# Fitting a helical minibinder to an enzyme of heme biosynthesis

The site on this target, an enzyme of heme biosynthesis from Cytophagia, posed a problem of mixed chemistry. Its helical surface placed hydrophobic side chains among amides, a histidine and charged groups. A binder had to cover the greasy parts while leaving their polar neighbors either a partner or access to water.

Target sequence: MNEARIDLLKKYIEEDPTDPFNYYGLACEYVQTKPEEALRIFKTLLKDYAEYLPTYYQTGQLLEAYELEDEALEVYAQGMILAKTQGNNKTFQELNSVHQNLLFEME

Starting minibinder, 91 residues: GLSEEEGREKLAKFKSQLKKAMQIILRLIKKAVPTKEEQKKLFKELKKKFLEAAKNLAKEIALKSGVPEEEVEKIVKEGEEFIEEAFKELN

Folding the sequences together gives this model.
């Protein structure tokens, strides 16, 4: 856990609570050590900043780690559609790949 | 890796899940864009990329399990047919 980076991101959030990048960065720092907190922040990002494309891949990956596979499939699909509407073909291909892999691995 | 029987089981589950996944994608498309023309365009682009990835993954299963290529191709074709029927509901 990088406590200095976490403290800095928390300070940035206090200074600008409307920037999804800072919440995203904080959640990414928590993925390994506080995964429940990371998931809570990612779900808030999906609700309040639905257009912030990076959230979808990370949220899906963490949901897979918790074996919440149906939720992960939905989040990946949502991200695939958003990526296409934004013209982001690279992110679309990444999300499509993990979505397909999960479909083969389920059960 | 996989036995031939395990490969067939994975492919059958994949085929069933392709249909479910595409139905979810159709619902999300209708929510994301307002007109049927945009929905059809978005669906065609998503379908193309979705099927490309699905075919590649099915081929990997075949290579790992020894399921005959003809059998894998049949399963993929059946999945495509399910997806095309789902597409007709946009029309």
């Amino acid at each position: 856990m990088n406590e200095a980076r976490i403290d800095l991101l928390k300070k940035y959030i206090e200074e600008d609570p409307t920037d999804p990048f800072n919440y995203y960065g904080l959640a990414c720092e928590y993925v390994q050590t506080k995964p429940e907190e990371a998931l809570r922040i990612f779900k808030t990002l999906l609700k309040d900043y639905a257009e912030y494309l990076p959230t979808y891949y990370q949220t899906g990956q963490l949901l897979e780690a918790y074996e919440l596979e149906d939720e992960a499939l939905e989040v990946y699909a949502q991200g695939m559609i958003l990526a296409k509407t934004q013209g982001n073909n690279k992110t679309f291909q990444e999300l499509n790949s993990v979505h397909q892999n999960l479909l083969f691995e389920m059960e | 890796g996989l036995s031939e029987e395990e490969g067939r089981e994975k492919l059958a589950k994949f085929k069933s899940q392709l249909k479910k996944a595409m139905q979810i994608i159709l619902r999300l498309i209708k929510k994301a864009v307002p007109t049927k023309e945009e929905q059809k365009k978005l669906f065609k682009e998503l379908k193309k990329k979705f099927l490309e990835a699905a075919k590649n993954l099915a081929k990997e299963i075949a290579l790992k399990s020894g399921v005959p290529e003809e059998e894998v191709e049949k399963i993929v074709k059946e999945g495509e047919e399910f997806i095309e029927e789902a597409f007709k509901e946009l029309n």

All structures and binding effects here were computed rather than measured, and they may not hold in an experiment. Each trial made one mutation in the binder and compared the result with the current lead, initially the starting design.

## Helix 1 and helix 2 against the target

Trial 1 made L28M in helix 1, where leucine lay against the target's A77, Q78 and I81. The variant underperformed in silico, and the model could not place it reliably on the target. Methionine is also hydrophobic, but its longer, more flexible chain may have fitted this patch less well.

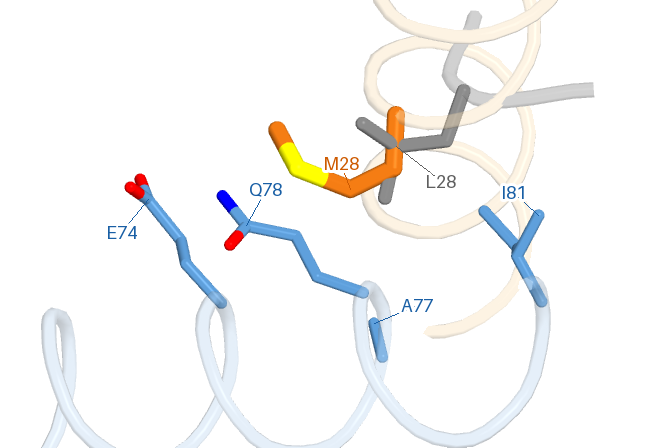
L28M is shown near target E74, A77, Q78 and I81, with the old side chain gray, the new one orange and target residues blue. Dashes in these pictures mark polar contacts in a single prediction; some don't hold up in repeat predictions, and the text doesn't count them.

Trial 2 tested F50V in helix 2. The phenylalanine rested on target H99, Q100 and L103, with a backbone hydrogen bond to Q100. Valine was predicted to bind worse. No dependable pose emerged, but a short, branched side chain probably could not span the surface that the ring had covered.

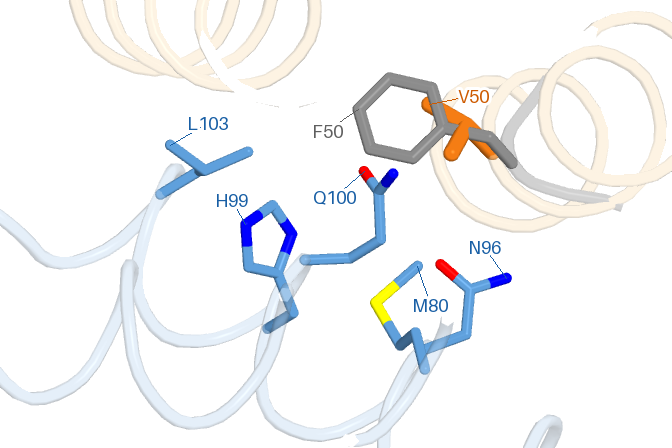
F50V is laid onto the earlier design's pose, near target M80, N96, H99, Q100 and L103.

In trial 3, L28E put an acid in place of the leucine touching target A77, Q78 and I81. By the model, this design was less likely to bind. Its placement was uncertain, though pressing a carboxylate against alanine and isoleucine would plausibly carry a desolvation cost.

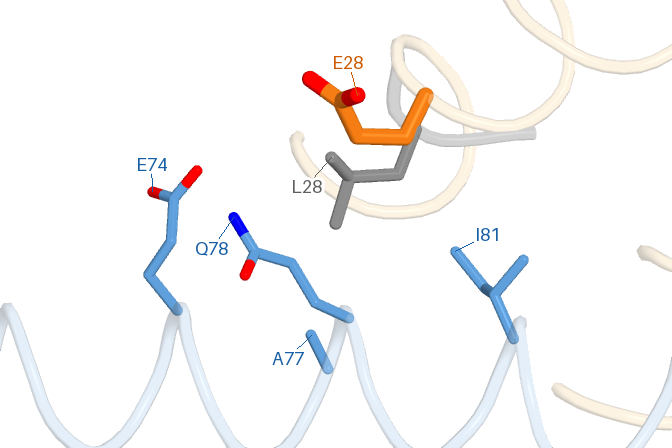
L28E is overlaid on the earlier pose, beside target E74, A77, Q78 and I81.

## Around the target's L103

Trial 4 introduced K13Y in helix 1, replacing a lysine that only grazed target E107. The mutation was predicted to be deleterious, and no trustworthy complex was obtained. Losing a positive charge near the target's acidic C-terminus may have mattered.

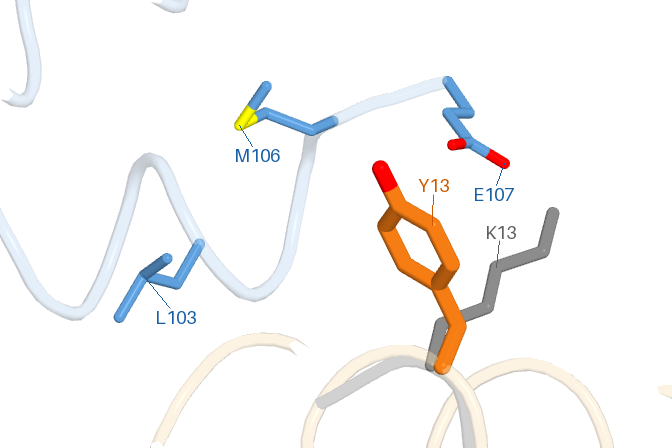
K13Y is overlaid on the earlier pose, near target L103, M106 and E107.

Trial 5 made Q17M one turn along the helix, where glutamine leaned on target L103. The variant was predicted to bind worse. Without a reliable pose the cause remained open, but the position may have needed a polar tip despite its greasy neighbor.

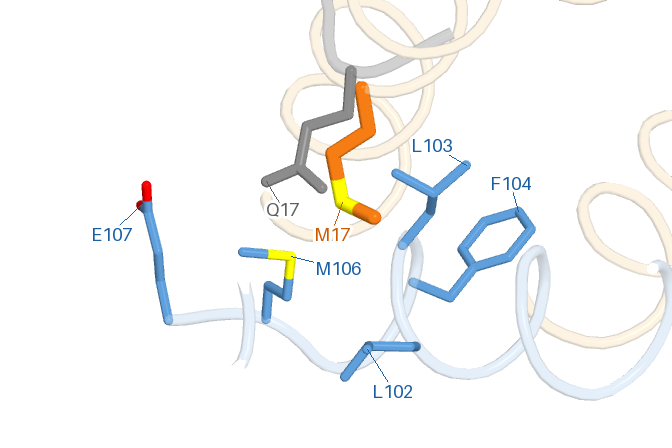
Q17M is laid onto the earlier pose, with target L102, L103, F104, M106 and E107.

Trial 6, Q17L, offered target L103 a branched hydrocarbon in place of the same glutamine. It underperformed in silico and also lacked a well-defined binding mode. Both replacements removed the amide, which suggested that hydrogen bonding or solvation counted here.

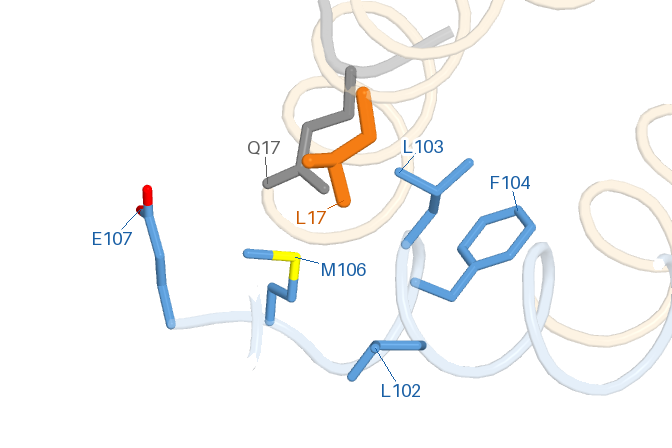
Q17L is overlaid on the earlier pose, with target L102, L103, F104, M106 and E107.

Trial 7, F50Y, added a hydroxyl to the ring that covered target H99, Q100 and L103. This design was predicted to bind far better and became the current lead. Y50 retained that packing, reached target F104 and formed hydrogen bonds to target N96 and H99. Tyrosine probably suited the spot because it could serve both the nonpolar surface and its polar rim.

The surrounding interface also shifted. Binder E45 gained a salt bridge with target K84, binder L46 moved from target K84 to M80, and binder A53 moved from target Q100 to F104. The backbone hydrogen bond between binder K49 and target N96 disappeared.

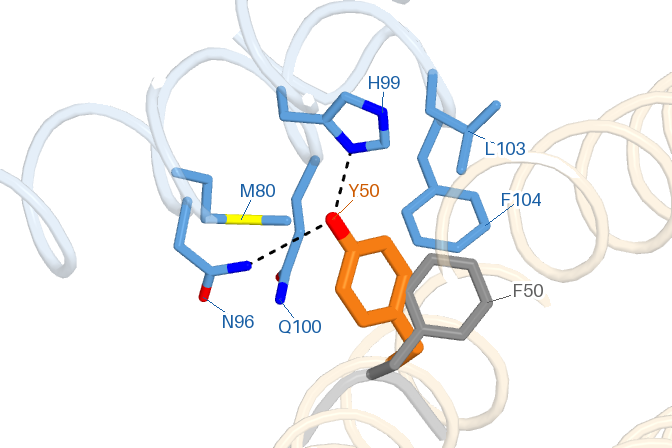
F50Y is shown with the old binder laid onto the new pose, among target M80, N96, H99, Q100, L103 and F104.

## The target's C-terminal edge

Trial 8 tested K13M, at a lysine that now formed a salt bridge with target E105. The model judged the variant less likely to bind. M13 made no lasting target contact, although binder A54 gained one with target F104. As with tyrosine at this position, the lost charge was a likely cause.

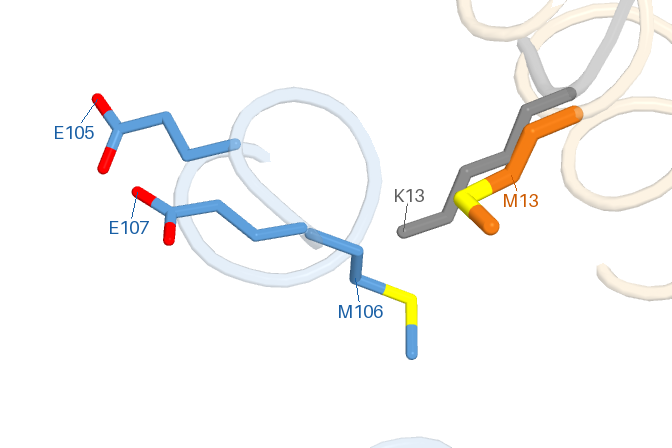
K13M is shown near target E105, M106 and E107.

Trial 9 made L57K in helix 2, where leucine sat against target F104. The variant outperformed the current lead in silico and replaced it. K57 itself only brushed F104, but binder K10 gained a salt bridge with target E107, while binder K13 and Q17 settled against target E107 and M106, respectively. Extra positive charge may have favored a closer approach to this acidic end.

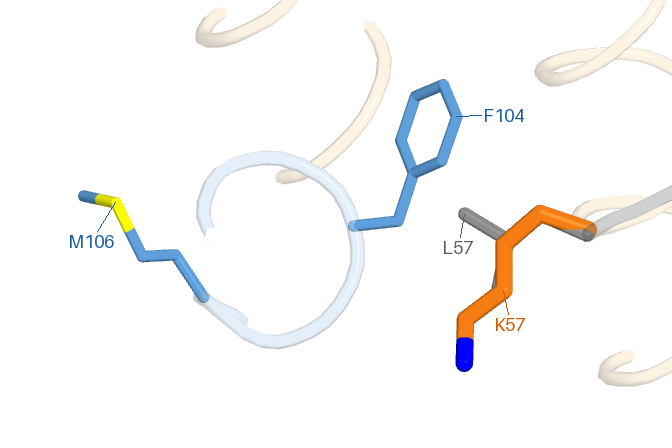
L57K is shown beside target F104 and M106.

## Around the target's I81

Trial 10, V33L, enlarged a binder loop residue in light contact with target I81 and T85. The change was predicted to be neutral and was not kept. Leucine merely skimmed T85, so this peripheral position seemed to contribute little with either side chain.

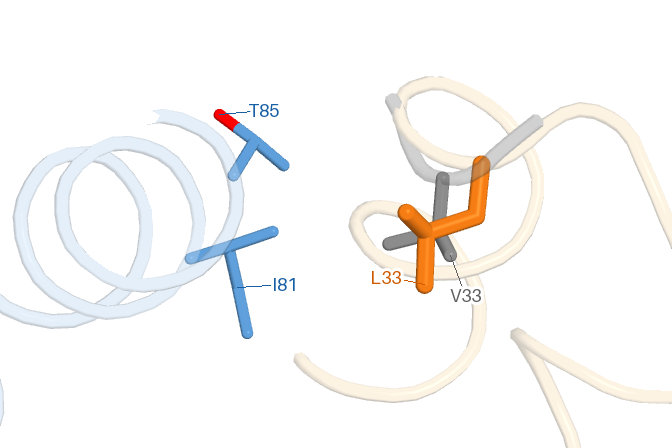
V33L is shown near target I81 and T85.

Trial 11 introduced I29Y in helix 1, where isoleucine met target I81. By the model, the design was far less likely to bind. Tyrosine still touched I81, but binder I25 and L46 both lost target M80, and binder Q17 lost target M106. The bulky ring may have propped the binder away from the surface.

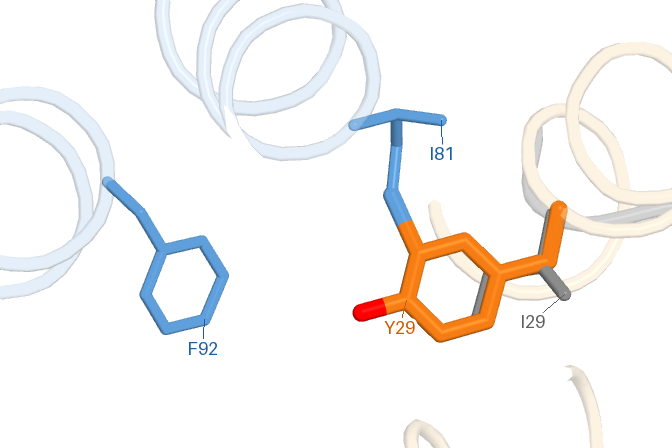
I29Y is shown with target I81 and F92.

## Helix 1 opposite the target's F104

In trial 12, F14Y added a hydroxyl to a ring that lay on target F104. The mutation was predicted to be strongly deleterious. Y14 kept that contact, and binder Q17 gained one with target L103. However, binder I25 and L46 left target M80, and binder Y50 lost its hydrogen bond to target N96. Accommodating a longer side chain, whose hydroxyl found no target partner, may have disturbed the wider fit.

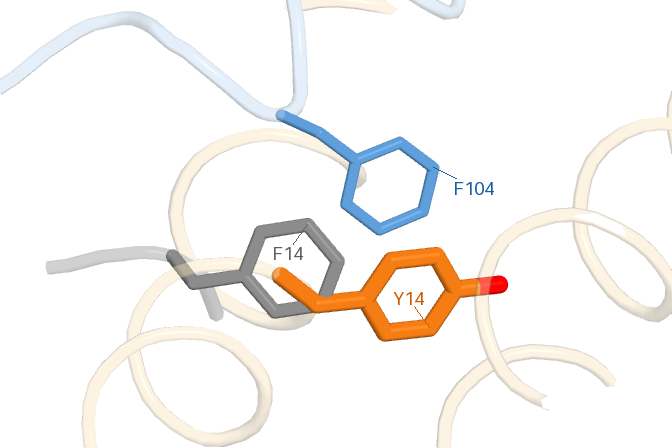
F14Y is shown beside target F104.

Trial 13 tested L18M, at a leucine just within reach of target L103. The variant performed about as well as the current lead in silico, and leucine stayed. Methionine made fuller contact with target L103 and F104, but the cost of ordering its flexible chain perhaps offset the gain.

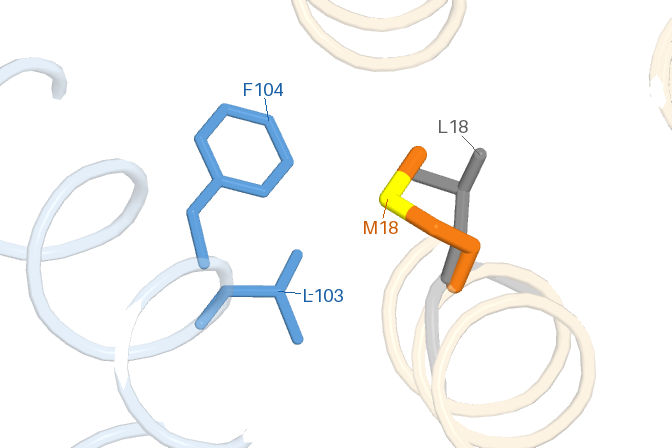
L18M is shown with target L103 and F104.

Trial 14, F14V, put a small branched side chain in place of the ring against target F104. It was predicted to be beneficial, and the variant became the current lead. Valine still reached F104. Binder Q17 left target M106 to rest on L103 and hydrogen-bond to its backbone, binder A53 regained target Q100, and binder K13 lost its packing against target E107. Taken with F14Y, this suggested that less bulk at position 14 let the helices seat more comfortably.

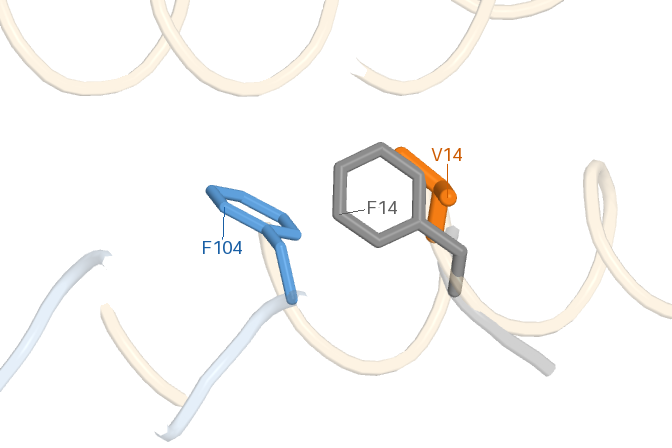
F14V is shown beside target F104.

## The flanks of the interface

Trial 15, K64E, reversed the charge of a helix 2 residue that had no persistent contact with the target. Predicted binding was essentially unchanged, and the mutation was set aside. Glutamate found no target partner either, so the position was probably too remote for its charge to matter.

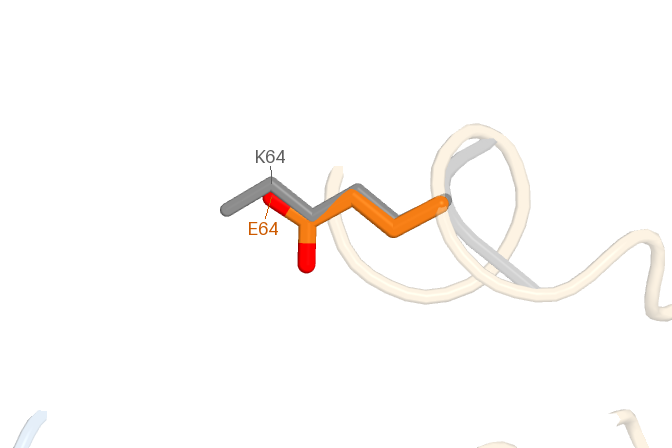
K64E is shown with no target residue close enough to be drawn.

Trial 16 made L28H, at the leucine covering target A77, Q78 and I81. The model rated it about equally likely to bind, and leucine was retained. Histidine preserved those contacts and added a hydrogen bond to target E74. Binder I24 and L42 gained target E74 and I81, respectively, while binder A53 lost target Q100. A compact, largely uncharged ring may have fitted where methionine and glutamate had not, although those were tested in a different background.

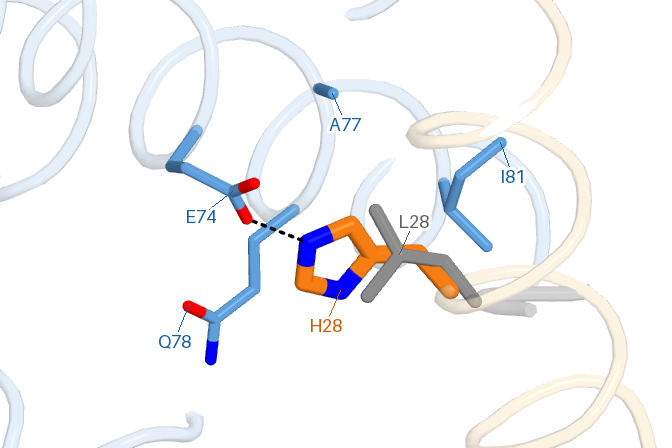
L28H is shown with target E74, A77, Q78 and I81.

Trial 17 tested Q17R, at the glutamine that touched target L103 and hydrogen-bonded to its backbone. The mutation was predicted to be neutral and was not carried forward. Arginine kept both interactions and added a salt bridge with target E69, while binder A53 lost target Q100. Unlike methionine or leucine, it could still donate a side-chain hydrogen bond, which may explain why it was tolerated. The salt bridge perhaps did little more than repay its desolvation.

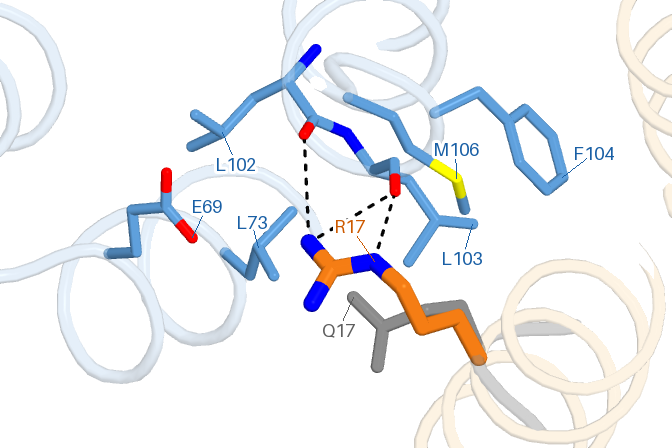
Q17R is shown with target E69, L73, L102, L103, F104 and M106.

## The whole interface

The best design overall came from trial 14 and carried F14V+F50Y+L57K. It was predicted to bind far better than the start, and its interface was modelled with confidence.

Final sequence: GLSEEEGREKLAKVKSQLKKAMQIILRLIKKAVPTKEEQKKLFKELKKKYLEAAKNKAKEIALKSGVPEEEVEKIVKEGEEFIEEAFKELN

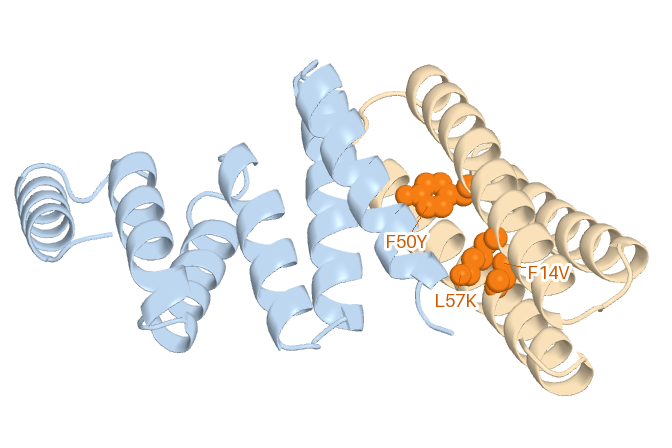
The final complex is shown with the target pale blue, the binder pale orange and the side chains that differ from the start as orange spheres.

The predictions favored a binder with tyrosine at position 50, its ring against target H99, Q100 and L103 and its hydroxyl able to bond with N96 and H99. Around target F104, they preferred a small hydrophobic residue at binder position 14 and lysine over leucine at 57. They also favored lysine at binder position 13, near the target's acidic end, and a hydrogen-bond donor at 17 for the backbone of target L103.

Across the rest of the site, the binder's aliphatic I25, L28, I29 and L46 covered target A77, M80, I81 and F92. Binder K20, R27 and E45 formed flanking salt bridges with target D70, E74 and K84, respectively, although no trial tested those positions.

By the model, the changes to avoid in the binder were tyrosine at 14 or 29, valine at 50, methionine or glutamate at 28, and hydrophobic replacements at 13 or 17. An added local contact was often not enough, and the favored side chains were those that also preserved the fit across both binder helices.